The target is L-rhamnose mutarotase from Halobacteria. Its site combines a helical stretch rich in glutamates and aromatic residues, neighboring strands, and a long loop.

Target sequence: MVTEDTDHDRIAMIQHLDPDRVDDYLEAHENVPEAVSEQMRASGVETFELFVEDDLSIGYLEVADFERFTEEYSDNPECEAWEREVGEYKRSGVETDDAEIPTMDHVWSLKDATE

The starting binder is a 126-residue nanobody: DVQLVESGGGLVQAGGSLRVSCAASGRTSSIVLLGWFRQAPGKEREFVAAINVVFYNLYYADSVKGRFTISRDSAKNTVYLQMNSLKPEDTAVYYCAANTNARNIYSLSLSNFDYWGQGTQVTVSS

Computed backbone of the complex, before any changes:
């Protein structure tokens, strides 16, 4: 019996960049280390797209299990080093009333509609 | 299960420096945010600083930005808060807190931190 593909997590994320460091962020992503992309694939990431407008960065990923991905990714020293570098280009201050930047809920997929 | 143990609190004169530490143990791979809250006598517990351990965003309350630095030693699962230029209004119990829910990876809301240490007292004398 052929089963359908397993469900994937579809995650959209908003990140705010330091307005003075947006060009640094863009430049860093011209040379993402191979070890980082290798870990993403090993952790079940099928798609990871990054969009930037002004100081807003939006990430979209499709991954077999987002919790497993975050655990494996954060345990890899090469991924940690990469994320520490690009983290310097992100906004570092927050007021308490602006404390939440959650992942967004997935609400609709064309793939699901043609099922 | 995550356990958090703070250390390094104490008494310091205004203008001085102090470093507090938080060692995490147990299911530490599930942690997505580690950080610090503080509570002064008669006040609500308030956010101080946090580090996202997946994507390494750093967050600081405006009242401490430029004076406090959060950092992490991933090999020891320990987060540090270096507090410089301390003021009497920084006097509080400092609590280490962890968020282990990946869906809330960017949330700094008090209610989204599901593990807490017992706190360490920091007293800044004038």

All structures and effects on binding described here are computed, not measured. Numbering is sequential along each chain rather than by an antibody scheme. Substitutions are always in the binder, and each trial builds on and is compared with the best design so far.

## Trial 1: S29R, Y56Q

Ser29 in CDR1 touches target Glu71. Tyr56 in CDR2 lies against target Glu80, Glu83 and Arg84, hydrogen bonding to Glu80 and Arg84. Does S29R with Y56Q sacrifice binding strength?

Result: Yes, much predicted strength is sacrificed, and the starting design stays. No reliable complex emerges, so neither substitution can be singled out.

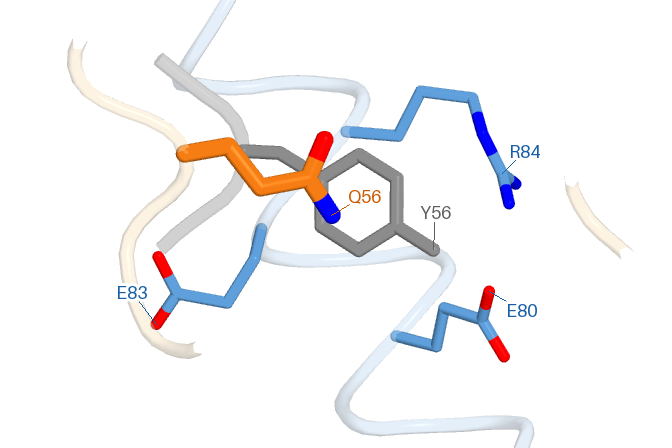
Y56Q, with the old side chain gray, the new one orange, and target Glu80, Glu83 and Arg84 blue. These views use one predicted model apiece and draw its polar contacts as dashes; the text follows the consensus of the predictions, so the two can differ.

## Trial 2: L33Q, Y106F, S109P

Leu33 in CDR1 has no steady contact. In CDR3, Tyr106 touches target Met13 and hydrogen bonds to Gln15 and, backbone to backbone, Ile101, while Ser109 grazes target Glu100. Do L33Q, Y106F and S109P make a better or a worse binder?

Result: Neither; predicted binding stays comparable, and the starting design remains. Phe106 keeps only target Met13, Gln33 and Pro109 add nothing, and binder Ile105 gains target Phe66, perhaps offsetting the lost bonds.

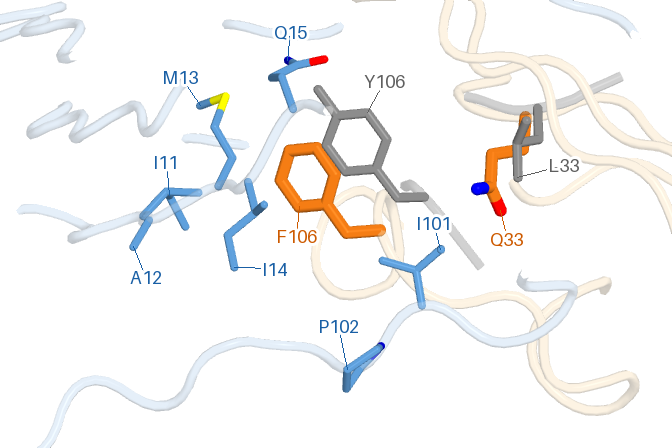
Y106F and L33Q, with target Met13, Gln15 and Ile101.

## Trial 3: Y56L, I105V, S107K

Tyr56 bonds to target Glu80 and Arg84. In CDR3, Ile105 skims target Thr70 and Thr103, and Ser107 skims target Glu100 and Ile101. What do Y56L, I105V and S107K do to binding?

Result: They greatly weaken predicted binding and are dropped. The binder cannot be placed reliably; leucine's lack of a ring and hydroxyl is one possible cause.

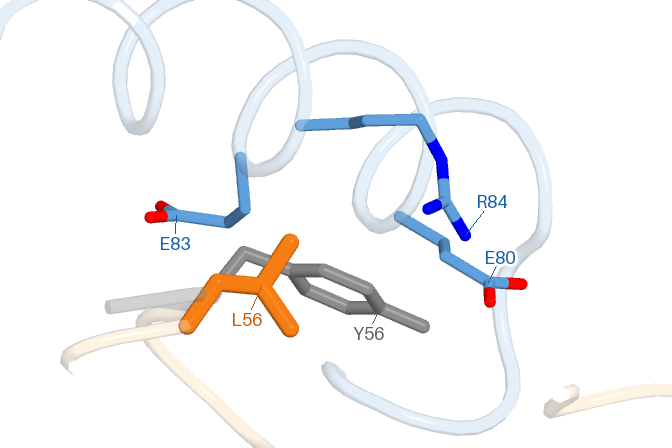
Y56L, with target Glu80, Glu83 and Arg84.

## Trial 4: V54K, S109P

Val54 in CDR2 rests on target Thr70, and Ser109 grazes target Glu100. What happens to binding when the binder carries V54K and S109P?

Result: Predicted binding deteriorates sharply, and the pair is discarded. No dependable structure emerges. Since S109P was tolerated in trial 2, the likelier cause is a long, charged lysine replacing compact valine.

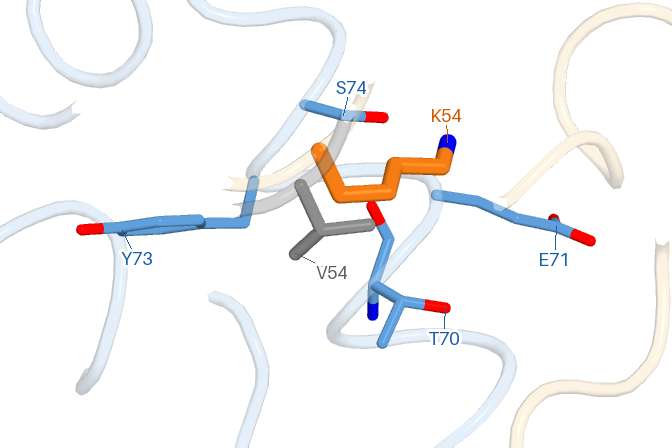
V54K laid onto the earlier design's pose, with target Thr70, Glu71 and Tyr73.

## Trial 5: V54I, F55M

Val54 touches target Thr70. Its neighbor Phe55 sits against target Met13 and Tyr73, with a backbone hydrogen bond to Lys90. Does the V54I, F55M variant bind more tightly than the best design so far?

Result: No; predicted binding is far weaker, and neither is kept. The binding geometry is uncertain, but both replacements are hydrophobic, suggesting that shape matters here too.

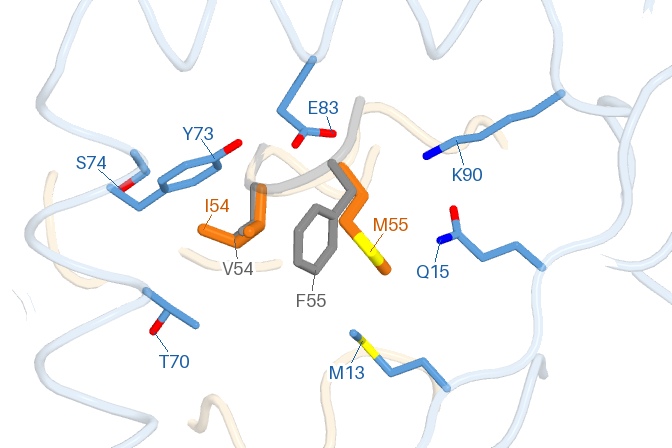
F55M and V54I, with target Met13, Thr70 and Tyr73.

## Trial 6: Y56T, S107T, L108P

Tyr56 bonds to target Glu80 and Arg84, Ser107 skims the target loop, and Leu108 in CDR3 touches target Val94. True or false: Y56T, S107T and L108P strengthen binding.

Result: False; modelled binding gets far weaker, and all are dropped. No convincing complex forms. Threonine may be too short to replace tyrosine, or proline may distort CDR3.

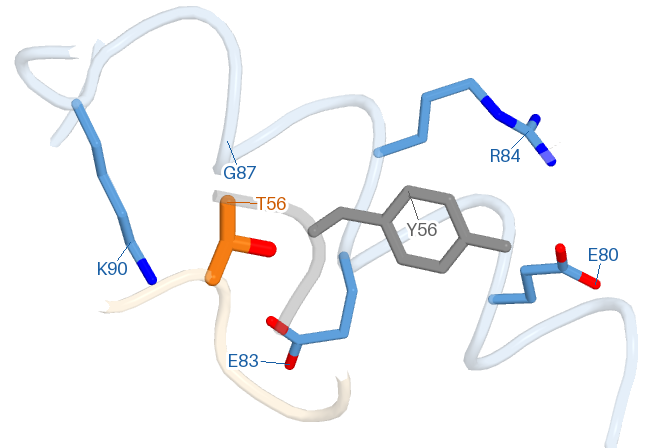
Y56T, with target Glu80, Glu83 and Arg84.

## Trial 7: S109P, L110E

Ser109 grazes target Glu100, while its CDR3 neighbor Leu110 has no steady contact. Does S109P with L110E sacrifice binding strength?

Result: No, predicted strength improves, and both are carried forward. Pro109 settles against target Glu100, Glu110 stays free of the target, and binder Leu108 loses target Val94. Proline may stiffen the loop and glutamate may suit solvent, but the contacts explain little.

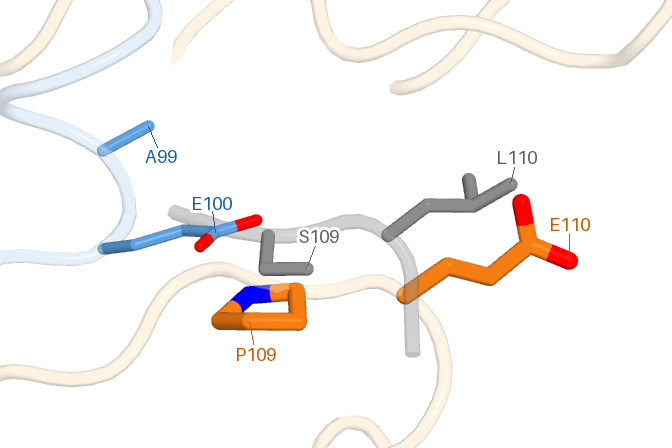
S109P and L110E, with target Ala99 and Glu100.

## Trial 8: L33Q, I105M, Y106F

Leu33 has no steady contact. Ile105 now touches target Phe66, and Tyr106 touches target Met13 and bonds to Gln15. Do L33Q, I105M and Y106F make a better or a worse binder?

Result: A better binder is predicted, and all three are kept. Met105 spans target Phe66 and Thr70, Phe106 retains target Met13, and binder Arg103 gains target Ile11; Gln33 remains uninvolved. Methionine's flexible reach plausibly helps, since the other two appeared in a neutral trial, though on a different background.

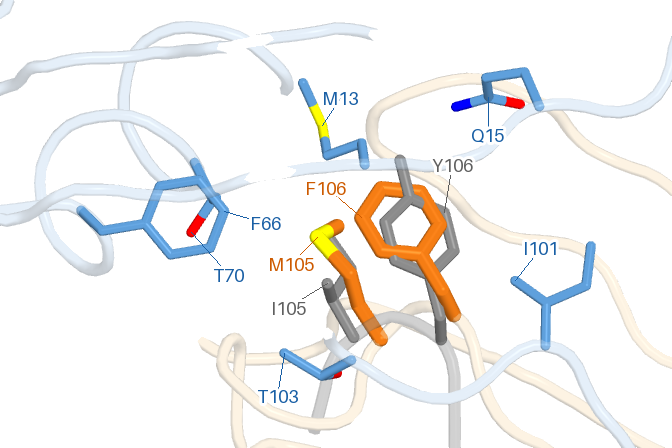
Y106F and I105M, with target Met13, Phe66 and Thr70.

## Trial 9: Y56G, N99I, N104R

Tyr56 bonds to target Glu80 and Arg84. In CDR3, Asn99 has no steady contact and Asn104 brushes target Thr103. What do Y56G, N99I and N104R do to binding?

Result: They weaken predicted binding and are set aside. Gly56 only skims target Glu83 and Gly87, and Ile99 adds no contact. Binder Arg104 and Arg72 gain salt bridges to target Glu100 and Glu80, respectively, but losing the tyrosine probably outweighs them.

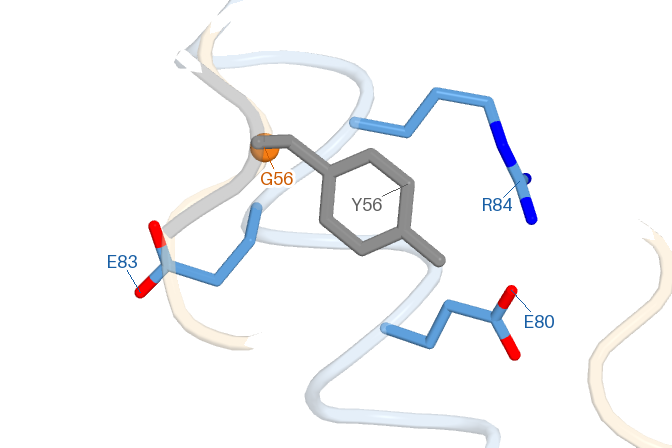
Y56G, with target Glu80, Glu83 and Arg84.

## Trial 10: Y56Q, Y59Q, A102P

Tyr56 bonds to target Glu80 and Arg84, Tyr59 in CDR2 covers target Val94, and Ala102 in CDR3 touches target Phe66 and Glu67. What happens to binding with Y56Q, Y59Q and A102P?

Result: Binding is expected to deteriorate, so none is kept. Gln56 touches target Glu83 and Arg84 without either hydrogen bond, Gln59 hardly reaches target Val94, and Phe55 loses its bond to target Lys90. These losses seem to outweigh added packing, including Pro102 against target Thr70.

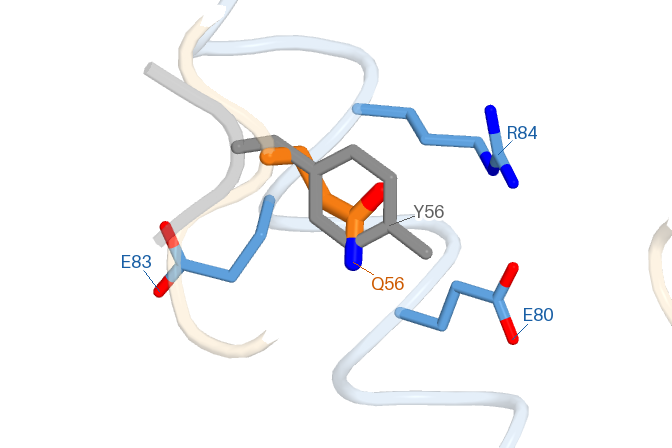
Y56Q, with target Glu80, Glu83 and Arg84.

## Trial 11: Y56K, P109A

Tyr56 lies across target Glu80, Glu83 and Arg84, and Pro109 now only grazes target Glu100. Does the Y56K, P109A variant bind more tightly than the best design so far?

Result: No; computed binding is far weaker, and both are dropped. Lys56 touches only target Glu83, Ala109 loses contact, and binder Arg72 and Arg103 lose contacts too. Lysine forms no salt bridge with the nearby glutamates, suggesting that charge cannot replace tyrosine's fit.

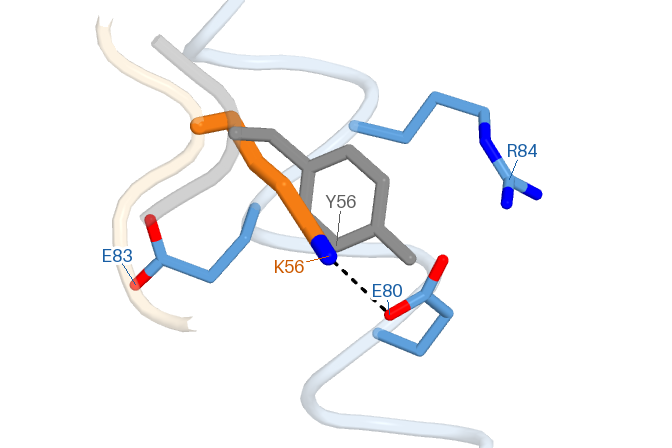
Y56K, with target Glu80, Glu83 and Arg84.

## Trial 12: R27S, L108R

Arg27 in CDR1 forms a salt bridge with target Glu71, and Leu108 now rests on target Glu100. True or false: R27S with L108R strengthens binding.

Result: False; predicted binding is essentially unchanged, and neither is adopted. Ser27 loses the bridge, Arg108 merely brushes target Glu100, and binder Phe106 gains target Gln15. The lost contacts may be peripheral, or compensated.

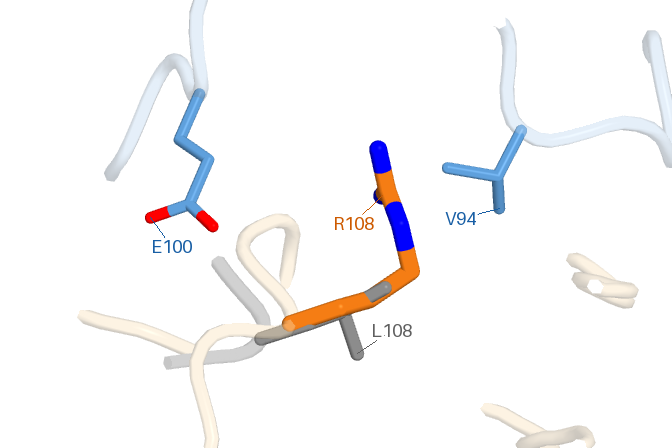
L108R, with target Val94 and Glu100.

## Trial 13: V32I, F55I

Val32 in CDR1 skims target Thr70. Phe55 now nestles among target Met13, Phe69 and Glu83. Does V32I with F55I sacrifice binding strength?

Result: Yes, predicted strength falls greatly, and both are discarded. Ile32 still skims target Thr70, while Ile55 keeps the backbone bond to target Lys90 but loses its packing. Branched isoleucine probably cannot fill the ring's space, and a new bond from binder Asn57 to target Lys90 does not compensate.

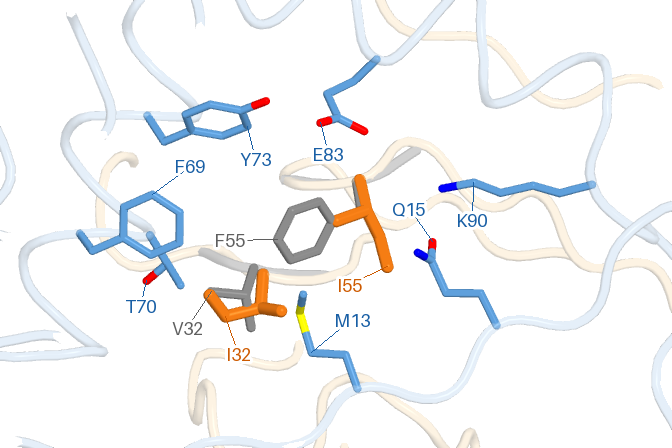
F55I and V32I, with target Met13, Phe69, Thr70 and Glu83.

## Trial 14: N101S, F106N

Asn101 in CDR3 has no steady contact, and Phe106 lies against target Met13. Do N101S and F106N make a better or a worse binder?

Result: A much worse binder is predicted, so neither stays. Ser101 adds nothing, Asn106 leaves target Met13 and only brushes the loop, and binder Arg103 loses target Ile11. Small, polar asparagine likely suits this hydrophobic patch poorly.

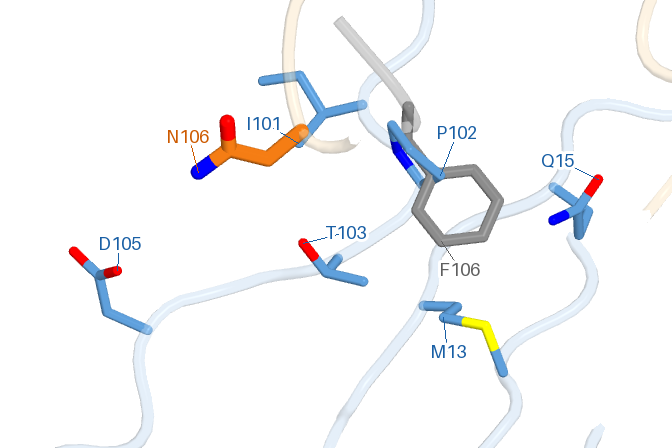
F106N, with target Met13, Ile101, Pro102 and Thr103.

## Trial 15: F55Y, Y56E

Phe55 contacts target Met13, Phe69 and Glu83, and Tyr56 bonds to target Glu80 and Arg84. What does F55Y with Y56E do to binding?

Result: It severely weakens modelled binding and is dropped. Without a trustworthy structure, reasons are tentative: target Glu80 and Glu83 may repel Glu56, and Tyr55 may bury an unpaired hydroxyl.

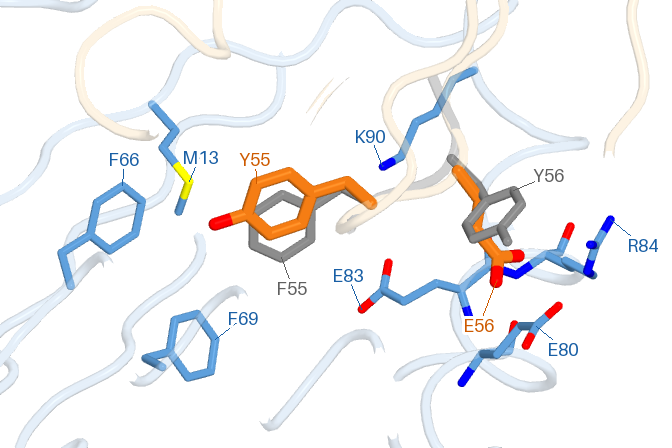
F55Y and Y56E laid onto the earlier design's pose, with target Met13, Phe69, Glu80 and Glu83.

## Trial 16: N99L, N104R

Asn99 has no steady contact, and Asn104 brushes target Thr103. What happens to binding when the binder carries N99L and N104R?

Result: Predicted binding improves, and both are carried forward. Arg104 forms a salt bridge with target Glu100, while Leu99 makes no steady contact. Binder Leu108 and Pro109 close onto target Val94 and Glu100, though Ala102 loses target Glu67. The bridge seen in trial 9 likely pays off now that Tyr56 is intact, although Leu99 may help indirectly.

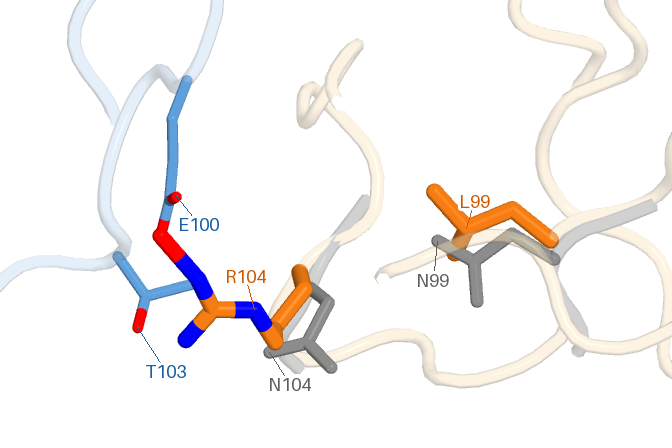
N104R and N99L, with target Glu100 and Thr103.

## Trial 17: S30A, F55M, N57K

Ser30 in CDR1 grazes target Glu71. Phe55 contacts target Met13, Phe69 and Glu83, and Asn57 in CDR2 hydrogen bonds to target Gln15. Does the S30A, F55M, N57K variant bind more tightly than the best design so far?

Result: No; predicted binding is far weaker, and none is kept. Ala30 changes little, Met55 loses target Phe69 and Glu83, and Lys57 loses the hydrogen bond. Binder Tyr56, Arg103 and Arg104 also lose polar contacts, suggesting that a poorer CDR2 fit unsettles the wider interface.

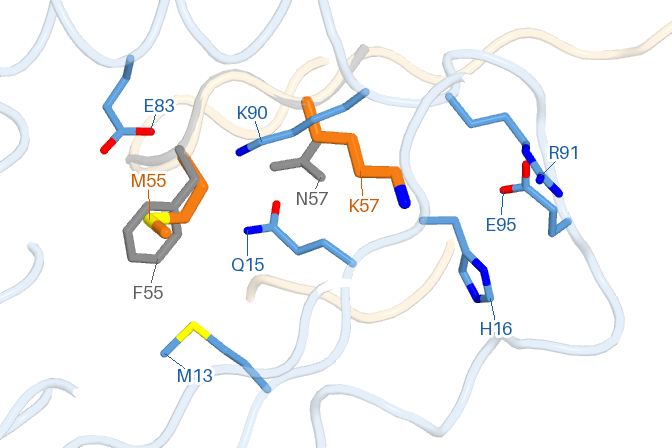
F55M and N57K, with target Met13, Gln15 and Glu83.

## Trial 18: Y59G, A102I

Tyr59 covers target Val94, and Ala102 touches target Phe66. True or false: Y59G with A102I strengthens binding.

Result: False; computed binding gets far weaker, and both are dropped. Ile102 adds target Glu67 and Thr70, but Gly59 leaves target Val94, and binder Arg27, Phe55 and Tyr60 each lose a contact. Glycine may loosen CDR2, or bulky isoleucine may shift the binder.

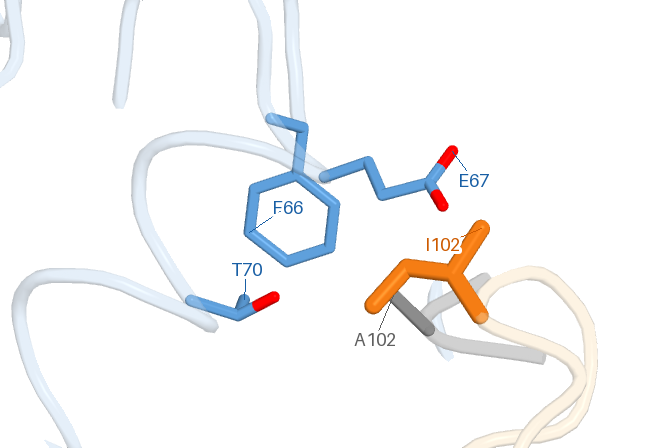
A102I, with target Phe66, Glu67 and Thr70.

## What the target wants

The best design overall comes from trial 16. It carries L33Q, N99L, N104R, I105M, Y106F, S109P and L110E, and is predicted to bind far better than the start.

Final sequence: DVQLVESGGGLVQAGGSLRVSCAASGRTSSIVQLGWFRQAPGKEREFVAAINVVFYNLYYADSVKGRFTISRDSAKNTVYLQMNSLKPEDTAVYYCAALTNARRMFSLPESNFDYWGQGTQVTVSS

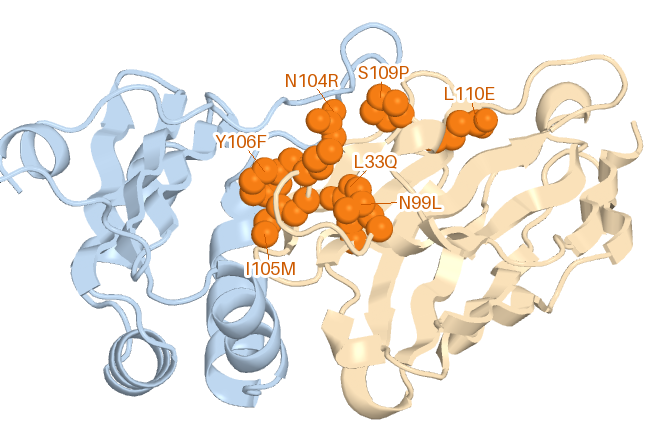
The final complex, with the target pale blue, the binder pale orange, and side chains that differ from the start as orange spheres.

The predictions favor aromatic side chains in CDR2: Phe55 against target Met13 and Phe69, Tyr56 across target Glu80, Glu83 and Arg84, and Tyr59 on target Val94. Every variant replacing one of these fares worse, although always alongside other substitutions. Compact Val54 and hydrogen-bonding Asn57 also appear worth keeping.

In CDR3, the predictions favor Met105 on target Phe66 and an aromatic ring at 106 on target Met13, with no hydroxyl required. Around that hydrophobic core they favor positive charges that reach a partner, Arg103 with target Asp9 and Glu67 and Arg104 with target Glu100, along with the Pro109 and Glu110 pair. They disfavor trading the key rings for small, aliphatic or charged side chains, or adding lysine simply because the target surface is acidic.